A tyrosine flanked by leucine and isoleucine on one helix marked a largely hydrophobic site on DndE, a DNA sulfur modification protein from the Bacteroidota/Chlorobiota group. A nanobody was altered step by step against this site. Both the structures and the effects on binding were computed, and none was tested by experiment.

Target sequence, possibly a single domain: MFNSVTTSEKSREIIVQLTNKLALGTENVIARIAFAYSLSKNEKLDLKSIADGKGKLYPAKVLFGDYQEIYLGMLCELYGIKLIDINLPKYVKLHIDHGLEIMAPYANNDGYDFLIRCIQEGLAEV

Starting nanobody: QVKLEESGGGLVQAGRSLRLSCAASEHSVFRFLAGWFRQAPGKERESVAVIFFDAGFTSYADSVKGRFTISRDNAKKTLYLQMNSLKPEDTAVYYCAAQRPGRPGRVSWGQGTQVTVSS

A model of the two together, with the target as the first chain:
């Protein structure tokens, strides 16, 4: 069952910066983008790599709002797991913290340019 | 790979409107980020519009703000670009693209759809 996630201390700092700089919405919108961006790398993360819990707590309703099934579905597809998997909350945390870390270099980019880059990264080279 | 097919282009007088469509080979393609791009002869492909569906966020290149609208149908099968007040400088081949997290396989550029705006 997914009830909430607590980000790392580093993620707490990154998300504030990204929220202010990218102008793509509130912190929960930035966290959703980070989560999906992390999943777009199509790489499973190791549960042993889970970061600290010294950041901010996000209840499921705040984090994903009405789109929870879609976001958790993306995660479940990547890992081949079901929504009732006991590790689901840890995977959510892993991918939010990871997504924020890989977004951080783009903090000085225009939000439009960042979203366009995300689309371009999903395109086939041929 | 996921294939995208653009349609709706044509020859149109300046000041008129066109609506472009983008169909995906899979229903899940338009669930995160999608966008429209264009390429005029002798120029590099440039972005035109982007949509992030769940936040209702849309954003546009400065050259098309206020004239173009990106949207998606309720069935989540088709991405649209409504192009109003067309100008000769909008003449280009238009392409759609999307990002889909959590699944293997990238999205391929389609053939595009030609938009030609005459004075």
């Amino acid at each position: 069952m997914f009830n909430s996630v607590t980000t790392s201390e580093k993620s707490r700092e990154i998300i504030v910066q990204l929220t202010n700089k990218l102008a793509l919405g509130t912190e929960n919108v930035i966290a959703r983008i980070a989560f999906a961006y992390s999943l777009s790398k199509n790489e499973k993360l190791d549960l042993k790599s889970i970061a600290d819990g010294k950041g901010k707590l996000y209840p499921a309703k705040v984090l994903f709002g009405d789109y929870q099934e879609i976001y958790l579905g993306m995660l479940c597809e990547l890992y081949g797991i079901k929504l009732i998997d006991i590790n689901l909350p840890k995977y959510v945390k892993l991918h939010i913290d990871h997504g924020l870390e890989i977004m951080a270099p783009y903090a000085n980019n225009d939000g439009y340019d960042f979203l366009i880059r995300c689309i371009q990264e999903g395109l086939a080279e041929v | 790979q996921v294939k995208l097919e653009e349609s709706g282009g044509g020859l149109v007088q300046a000041g008129r409107s066109l609506r472009l469509s983008c169909a995906a080979s899979e229903h899940s393609v338009f669930r995160f980020l999608a966008g429209w791009f264009r390429q005029a002869p002798g120029k590099e492909r440039e972005s035109v519009a982007v949509i992030f569906f769940d936040a209702g966020f849309t954003s546009y290149a400065d050259s098309v703000k206020g004239r173009f609208t990106i949207s998606r149908d309720n069935a989540k099968k088709t991405l649209y670009l409504q192009m109003n007040s067309l100008k000769p400088e909008d003449t280009a081949v238009y392409y759609c693209a999307a990002q889909r997290p959590g699944r293997p396989g990238r999205v391929s550029w389609g053939q595009g759809t030609q938009v030609t705006v005459s004075s």

Numbering ran sequentially along each chain, without an antibody scheme. The tyrosine was the target's Tyr112, which, with Leu115, Ile116 and Ile119, met the nanobody's framework, CDR1 and CDR2. CDR2 also reached the target's Arg32, Tyr67 and Tyr71, while CDR3 ran along its C-terminal tail. Each change was made in the template, meaning the best design up to that point, and compared with it.

The first step, Ala55→Thr in CDR2, was predicted to strengthen binding. Alanine had made no consistent contact, whereas threonine rested against the target's Val29, so a little extra bulk probably filled unused space. CDR3 contacts also shifted, including the loss of a hydrogen bond from Gln99 to the backbone of the target's Cys118. Thr55 entered the template.

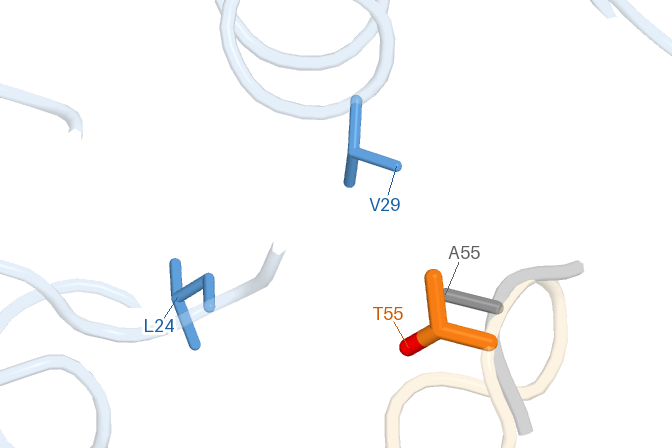
Ala55→Thr near the target's Leu24 and Val29, with the old side chain gray, the new one orange and target residues blue. Only one of the repeated predictions is pictured each time, with dashes for its possible hydrogen bonds; the text follows the consensus of the predictions, so the two can differ.

With Thr55→Tyr, predicted affinity was far lower. No reliable binding pose emerged, so the new contacts were unknown. The space beside the target's Val29 may have had room for a small side chain but not a phenol ring. Threonine stayed.

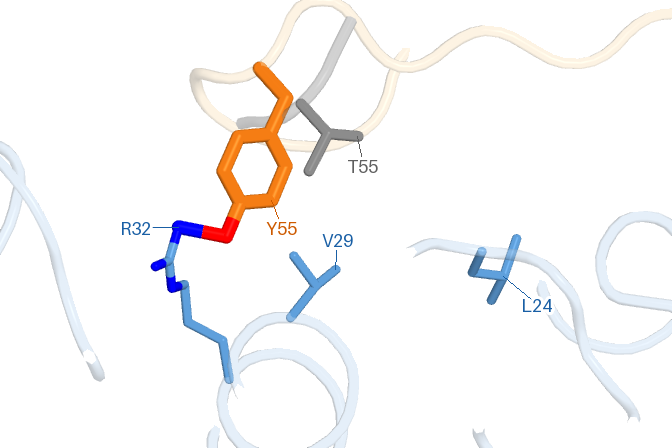
Thr55→Tyr beside the target's Leu24, Val29 and Arg32.

Leu33→Trp in CDR1 was predicted to weaken binding greatly, and the complex could not be modeled with confidence. Leucine had nestled against the target's Leu115 and Ile119. Tryptophan was also hydrophobic, but its rigid double ring was probably too large to fit against that helix. Leucine was retained.

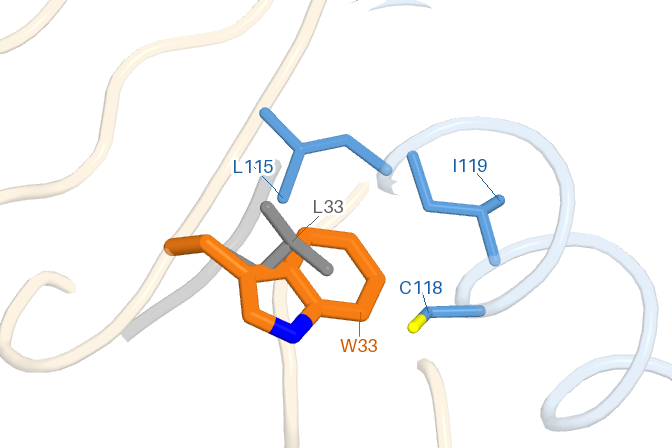
Leu33→Trp with the target's Leu115, Cys118 and Ile119.

The design carrying Phe57→Leu in CDR2 was predicted to bind much more weakly, and its placement was uncertain. The phenylalanine ring had lain against the target's Leu24, Gly111 and Leu115. A shorter, branched side chain presumably could not cover the same surface, and the change was dropped.

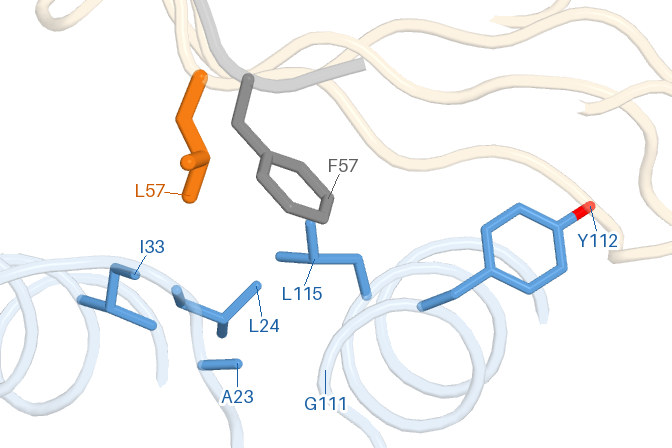
Phe57→Leu among target residues including Leu24, Gly111 and Leu115.

Predicted affinity fell sharply with Asp54→Phe, also in CDR2. Aspartate had formed a salt bridge with the target's Arg32 and hydrogen bonds involving Tyr67 and Tyr71. Phenylalanine instead touched the target's Ala36, Tyr67, Ile70, Tyr71 and Met74. This broader nonpolar contact apparently could not repay the lost charge pairing and hydrogen bonds, so aspartate remained.

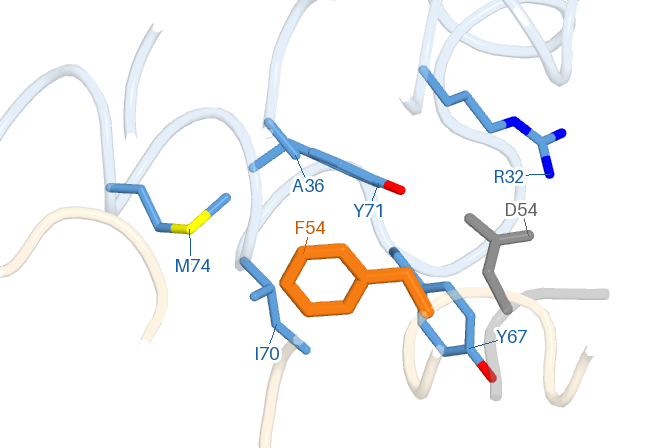
Asp54→Phe with the target's Arg32, Ala36, Tyr67, Ile70, Tyr71 and Met74.

Next came Phe32→Ala in CDR1, which was predicted to weaken binding severely and yielded no dependable pose. The ring had bridged the target's Ala36, Tyr71 and Met74, on separate helices. A methyl group would probably have left that space empty. The template kept Phe32.

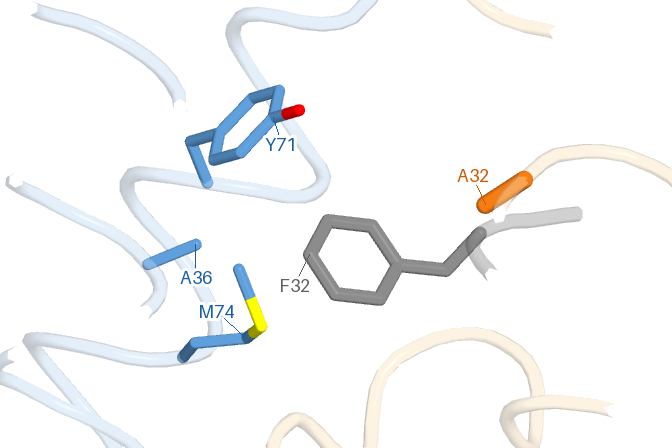
Phe32→Ala near the target's Ala36, Tyr71 and Met74.

For Asp54→Ala, predicted affinity was far below the template's. Alanine still touched the target's Arg32, but the salt bridge and the hydrogen bonds to Tyr67 and Tyr71 were gone. With both a large and a small nonpolar replacement faring badly, the missing carboxylate was a likelier cause than size. Asp54 was kept.

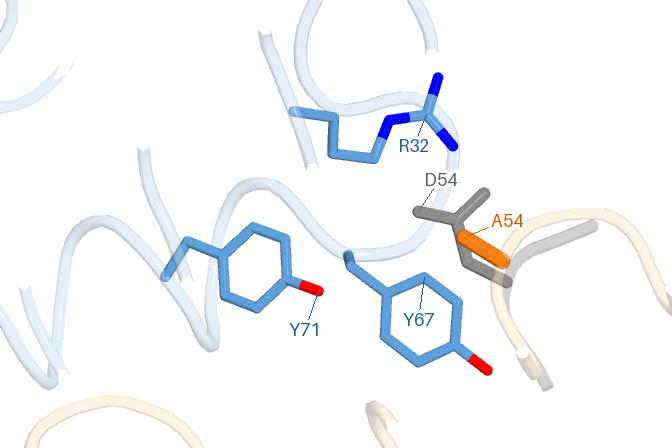
Asp54→Ala with the target's Arg32, Tyr67 and Tyr71.

Phe57→Ile gave a nanobody predicted to bind far more weakly, with no trustworthy arrangement on the target. Like leucine, isoleucine preserved hydrophobicity but lacked the flat ring that had spanned the target's Leu24, Gly111 and Leu115, which suggested that shape mattered here. It was discarded.

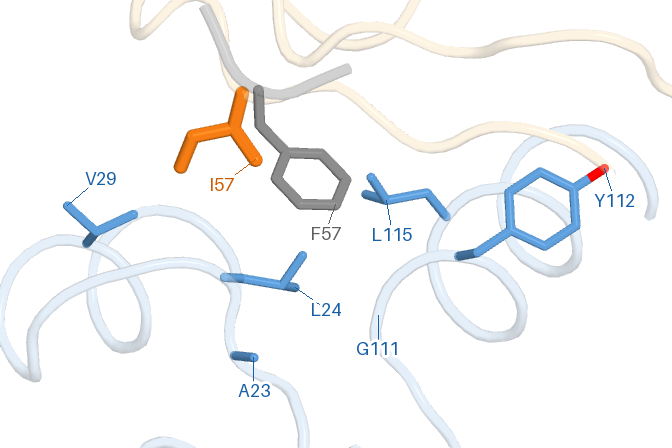
Phe57→Ile near the target's Leu24, Gly111, Tyr112 and Leu115.

Gly35→Glu, at the end of CDR1, was predicted to weaken binding substantially, and the model did not settle on a credible pose. Glycine had only grazed the target's Ile119. Glutamate would have pushed both bulk and charge toward a hydrophobic surface, and either might have been responsible. Glycine stayed.

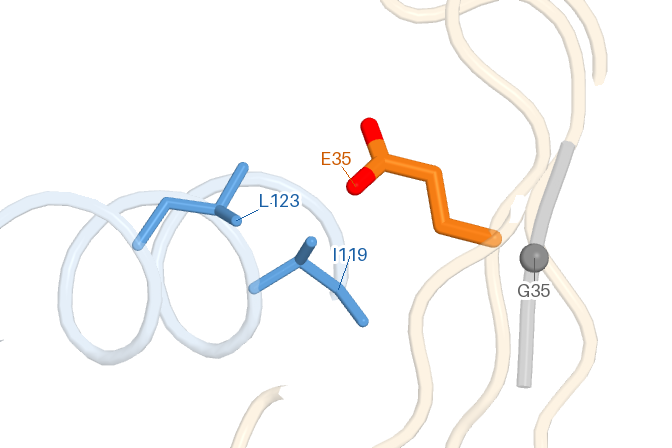
Gly35→Glu beside the target's Ile119 and Leu123.

After Pro101→Leu in CDR3, the nanobody was predicted to bind more tightly. Proline had touched the target's Ile70 and Met74, while leucine reached Tyr67, Ile70 and Tyr71, whose aromatic and aliphatic surfaces plausibly suited a longer nonpolar side chain. The nanobody's Phe52 also gained contact with the target's Val29 and Leu115, although its Phe32 lost Ala36 and Tyr71. The benefit may therefore have come partly from a wider resettling of the interface. Leu101 joined Thr55 in the template.

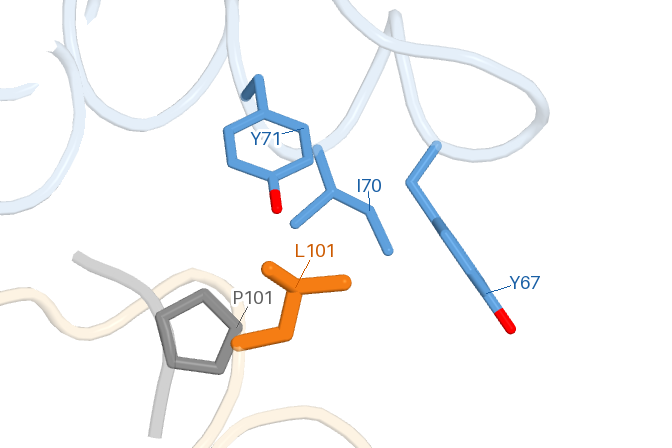
Pro101→Leu with the target's Tyr67, Ile70 and Tyr71, the old binder overlaid on the new pose.

On this template, Phe57→Val made predicted affinity much lower. Valine held on to the target's Leu24 but no longer reached Gly111 or Leu115. The pose moved, and the nanobody's Phe52 came away from the target's Val29 and Leu115, suggesting that the ring at 57 helped seat the rest of CDR2. Valine was not adopted.

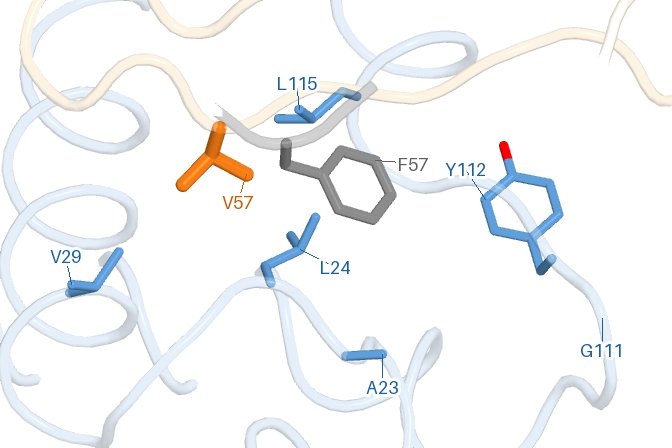
Phe57→Val with the target's Leu24, Val29, Gly111 and Leu115.

Leu101→Val was predicted to weaken binding. In a shifted pose, valine left the target's Tyr67, Ile70 and Tyr71 for Ala36, Leu39, Ser40 and Met74, where proline had sat in the starting design. The recent Phe52 contacts of the nanobody disappeared too. Valine, like proline, seemed too short to reach the tyrosines, and leucine remained.

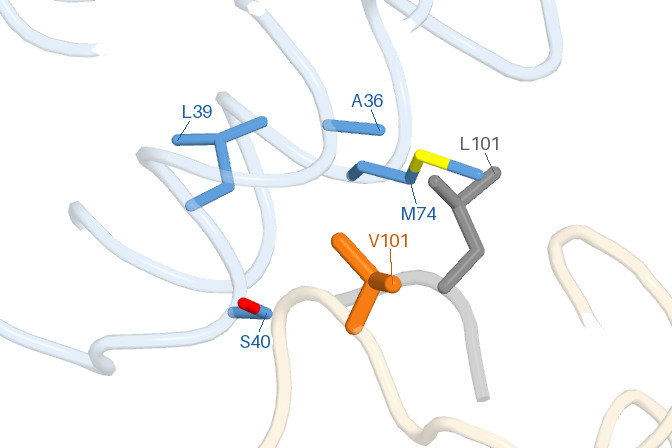
Leu101→Val near the target's Ala36, Leu39, Ser40 and Met74, the old binder overlaid on the new pose.

When Phe57→Ile was repeated with Leu101 present, predicted affinity was again far lower. This time a pose was obtained, though a displaced one. Isoleucine, like valine, touched only the target's Leu24, and the nanobody's Phe52 again lost its hold on the target's Val29 and Leu115. The template was unchanged.

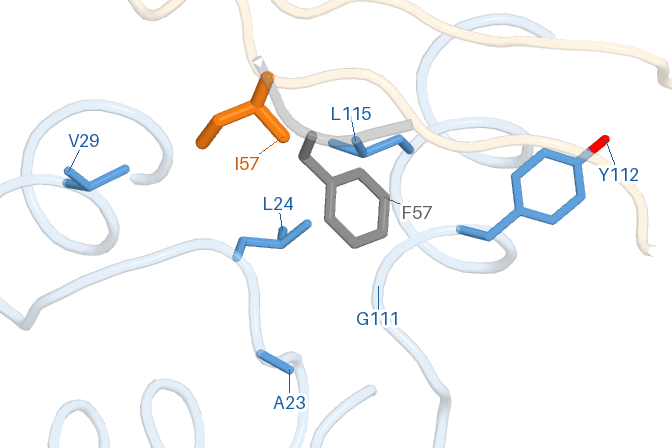
Phe57→Ile in the Leu101 template, near the target's Leu24, Gly111 and Leu115.

The Val107→Tyr variant in CDR3 was predicted to bind more weakly. Valine had sat against the target's Ile119 and Gly122, whereas tyrosine's only contact was a main-chain hydrogen bond with Ala124. The ring may have been too bulky for valine's niche. Farther off, a hydrogen bond that the template's Thr55 made with the backbone of the target's Leu24 was lost. Valine was retained.

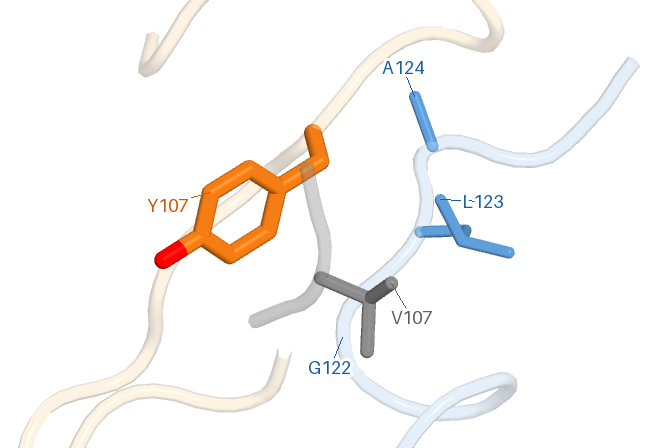
Val107→Tyr by the target's Gly122, Leu123 and Ala124, the old binder overlaid on the new pose.

With Phe57→Tyr, predicted affinity was higher. Tyrosine preserved the ring's contacts with the target's Leu24, Gly111 and Leu115 and added a hydrogen bond to the backbone of Tyr112, presumably through its hydroxyl. This fitted the aliphatic variants: the site appeared to need an aromatic ring and to offer a polar partner at its tip. Tyr57 was carried into the template.

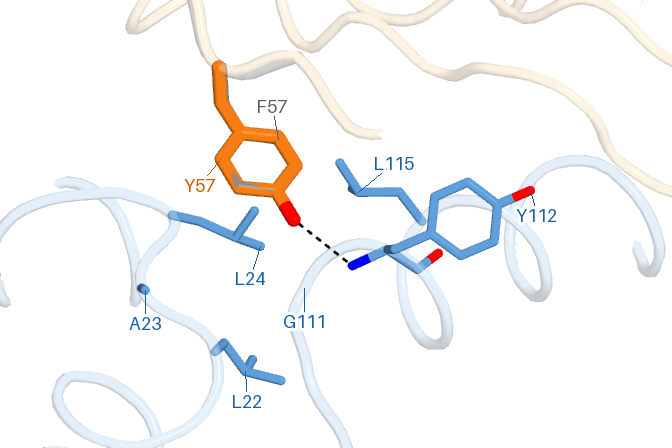
Phe57→Tyr among the target's Leu24, Gly111, Tyr112 and Leu115.

Ser108→Gly in CDR3 was predicted to weaken binding markedly. Serine had hydrogen-bonded to the target's Glu125, but glycine merely brushed Ala124. In CDR2, Thr55 lost its bond to the target's Leu24 and Tyr57 its contact with Gly111. Losing the hydroxyl and loosening the backbone may both have contributed, though the local contacts did not explain the distant losses. Serine stayed.

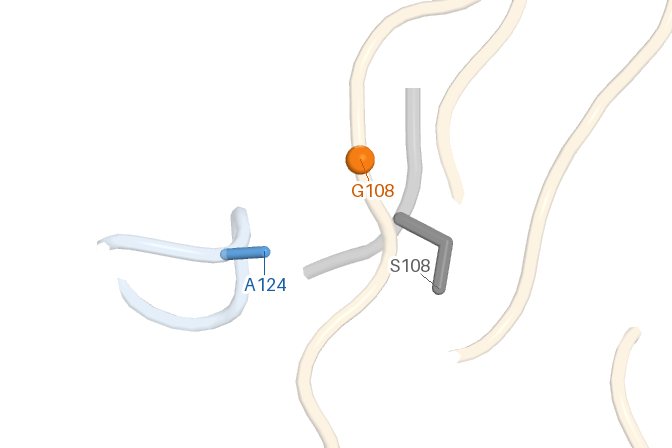
Ser108→Gly near the target's Ala124, the old binder overlaid on the new pose.

Tried again with Leu101 and Tyr57 in place, Gly35→Glu left predicted affinity far lower and the pose unresolved. The spot facing the target's Ile119 still seemed unable to accept a long, charged side chain, and glycine was kept.

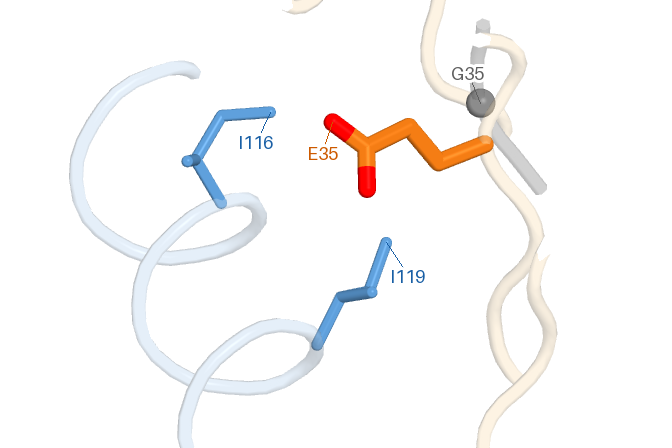
Gly35→Glu in the Tyr57 template, near the target's Ile116 and Ile119.

The best design overall combined Ala55→Thr, Pro101→Leu and Phe57→Tyr. It was predicted to bind far more tightly than the starting nanobody, and its interface was modeled with confidence.

Final nanobody: QVKLEESGGGLVQAGRSLRLSCAASEHSVFRFLAGWFRQAPGKERESVAVIFFDTGYTSYADSVKGRFTISRDNAKKTLYLQMNSLKPEDTAVYYCAAQRLGRPGRVSWGQGTQVTVSS

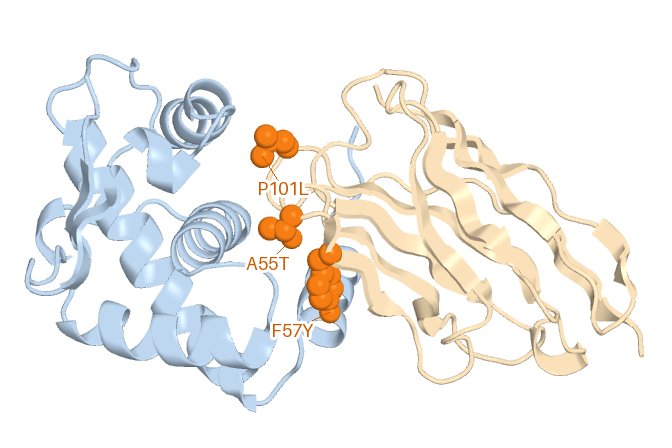
The whole final complex, with the target pale blue, the binder pale orange and side chains that differ from the start as orange spheres.

The predictions favored a close-fitting hydrophobic core over the target's Tyr112, Leu115, Ile116 and Ile119, supplied by the nanobody's Leu33, Phe37, Val50 and Phe52, of which only Leu33 was varied. In CDR2 they favored aspartate at 54 opposite the target's Arg32, threonine at 55 beside Val29, and an aromatic ring at 57, preferably tyrosine bonded to the Tyr112 backbone. In CDR3 they favored leucine at 101, long enough to reach the target's Tyr67 and Tyr71, compact valine at 107 against Ile119, and serine at 108 for Glu125, which also paired with the nanobody's Arg100 and Arg103.

The predictions argued against large rings at nanobody positions 33, 55 and 107, nonpolar residues at 54, aliphatic ones at 57 and glutamate in place of Gly35. Trimming Ser108 or Phe32 was also disfavored, although Phe32 was varied before Leu101 arrived and was no longer among the final contacts. Overall, the models favored modest additions that reached a nearby surface or backbone partner while preserving the ring at 57 and the charge pair with the target's Arg32.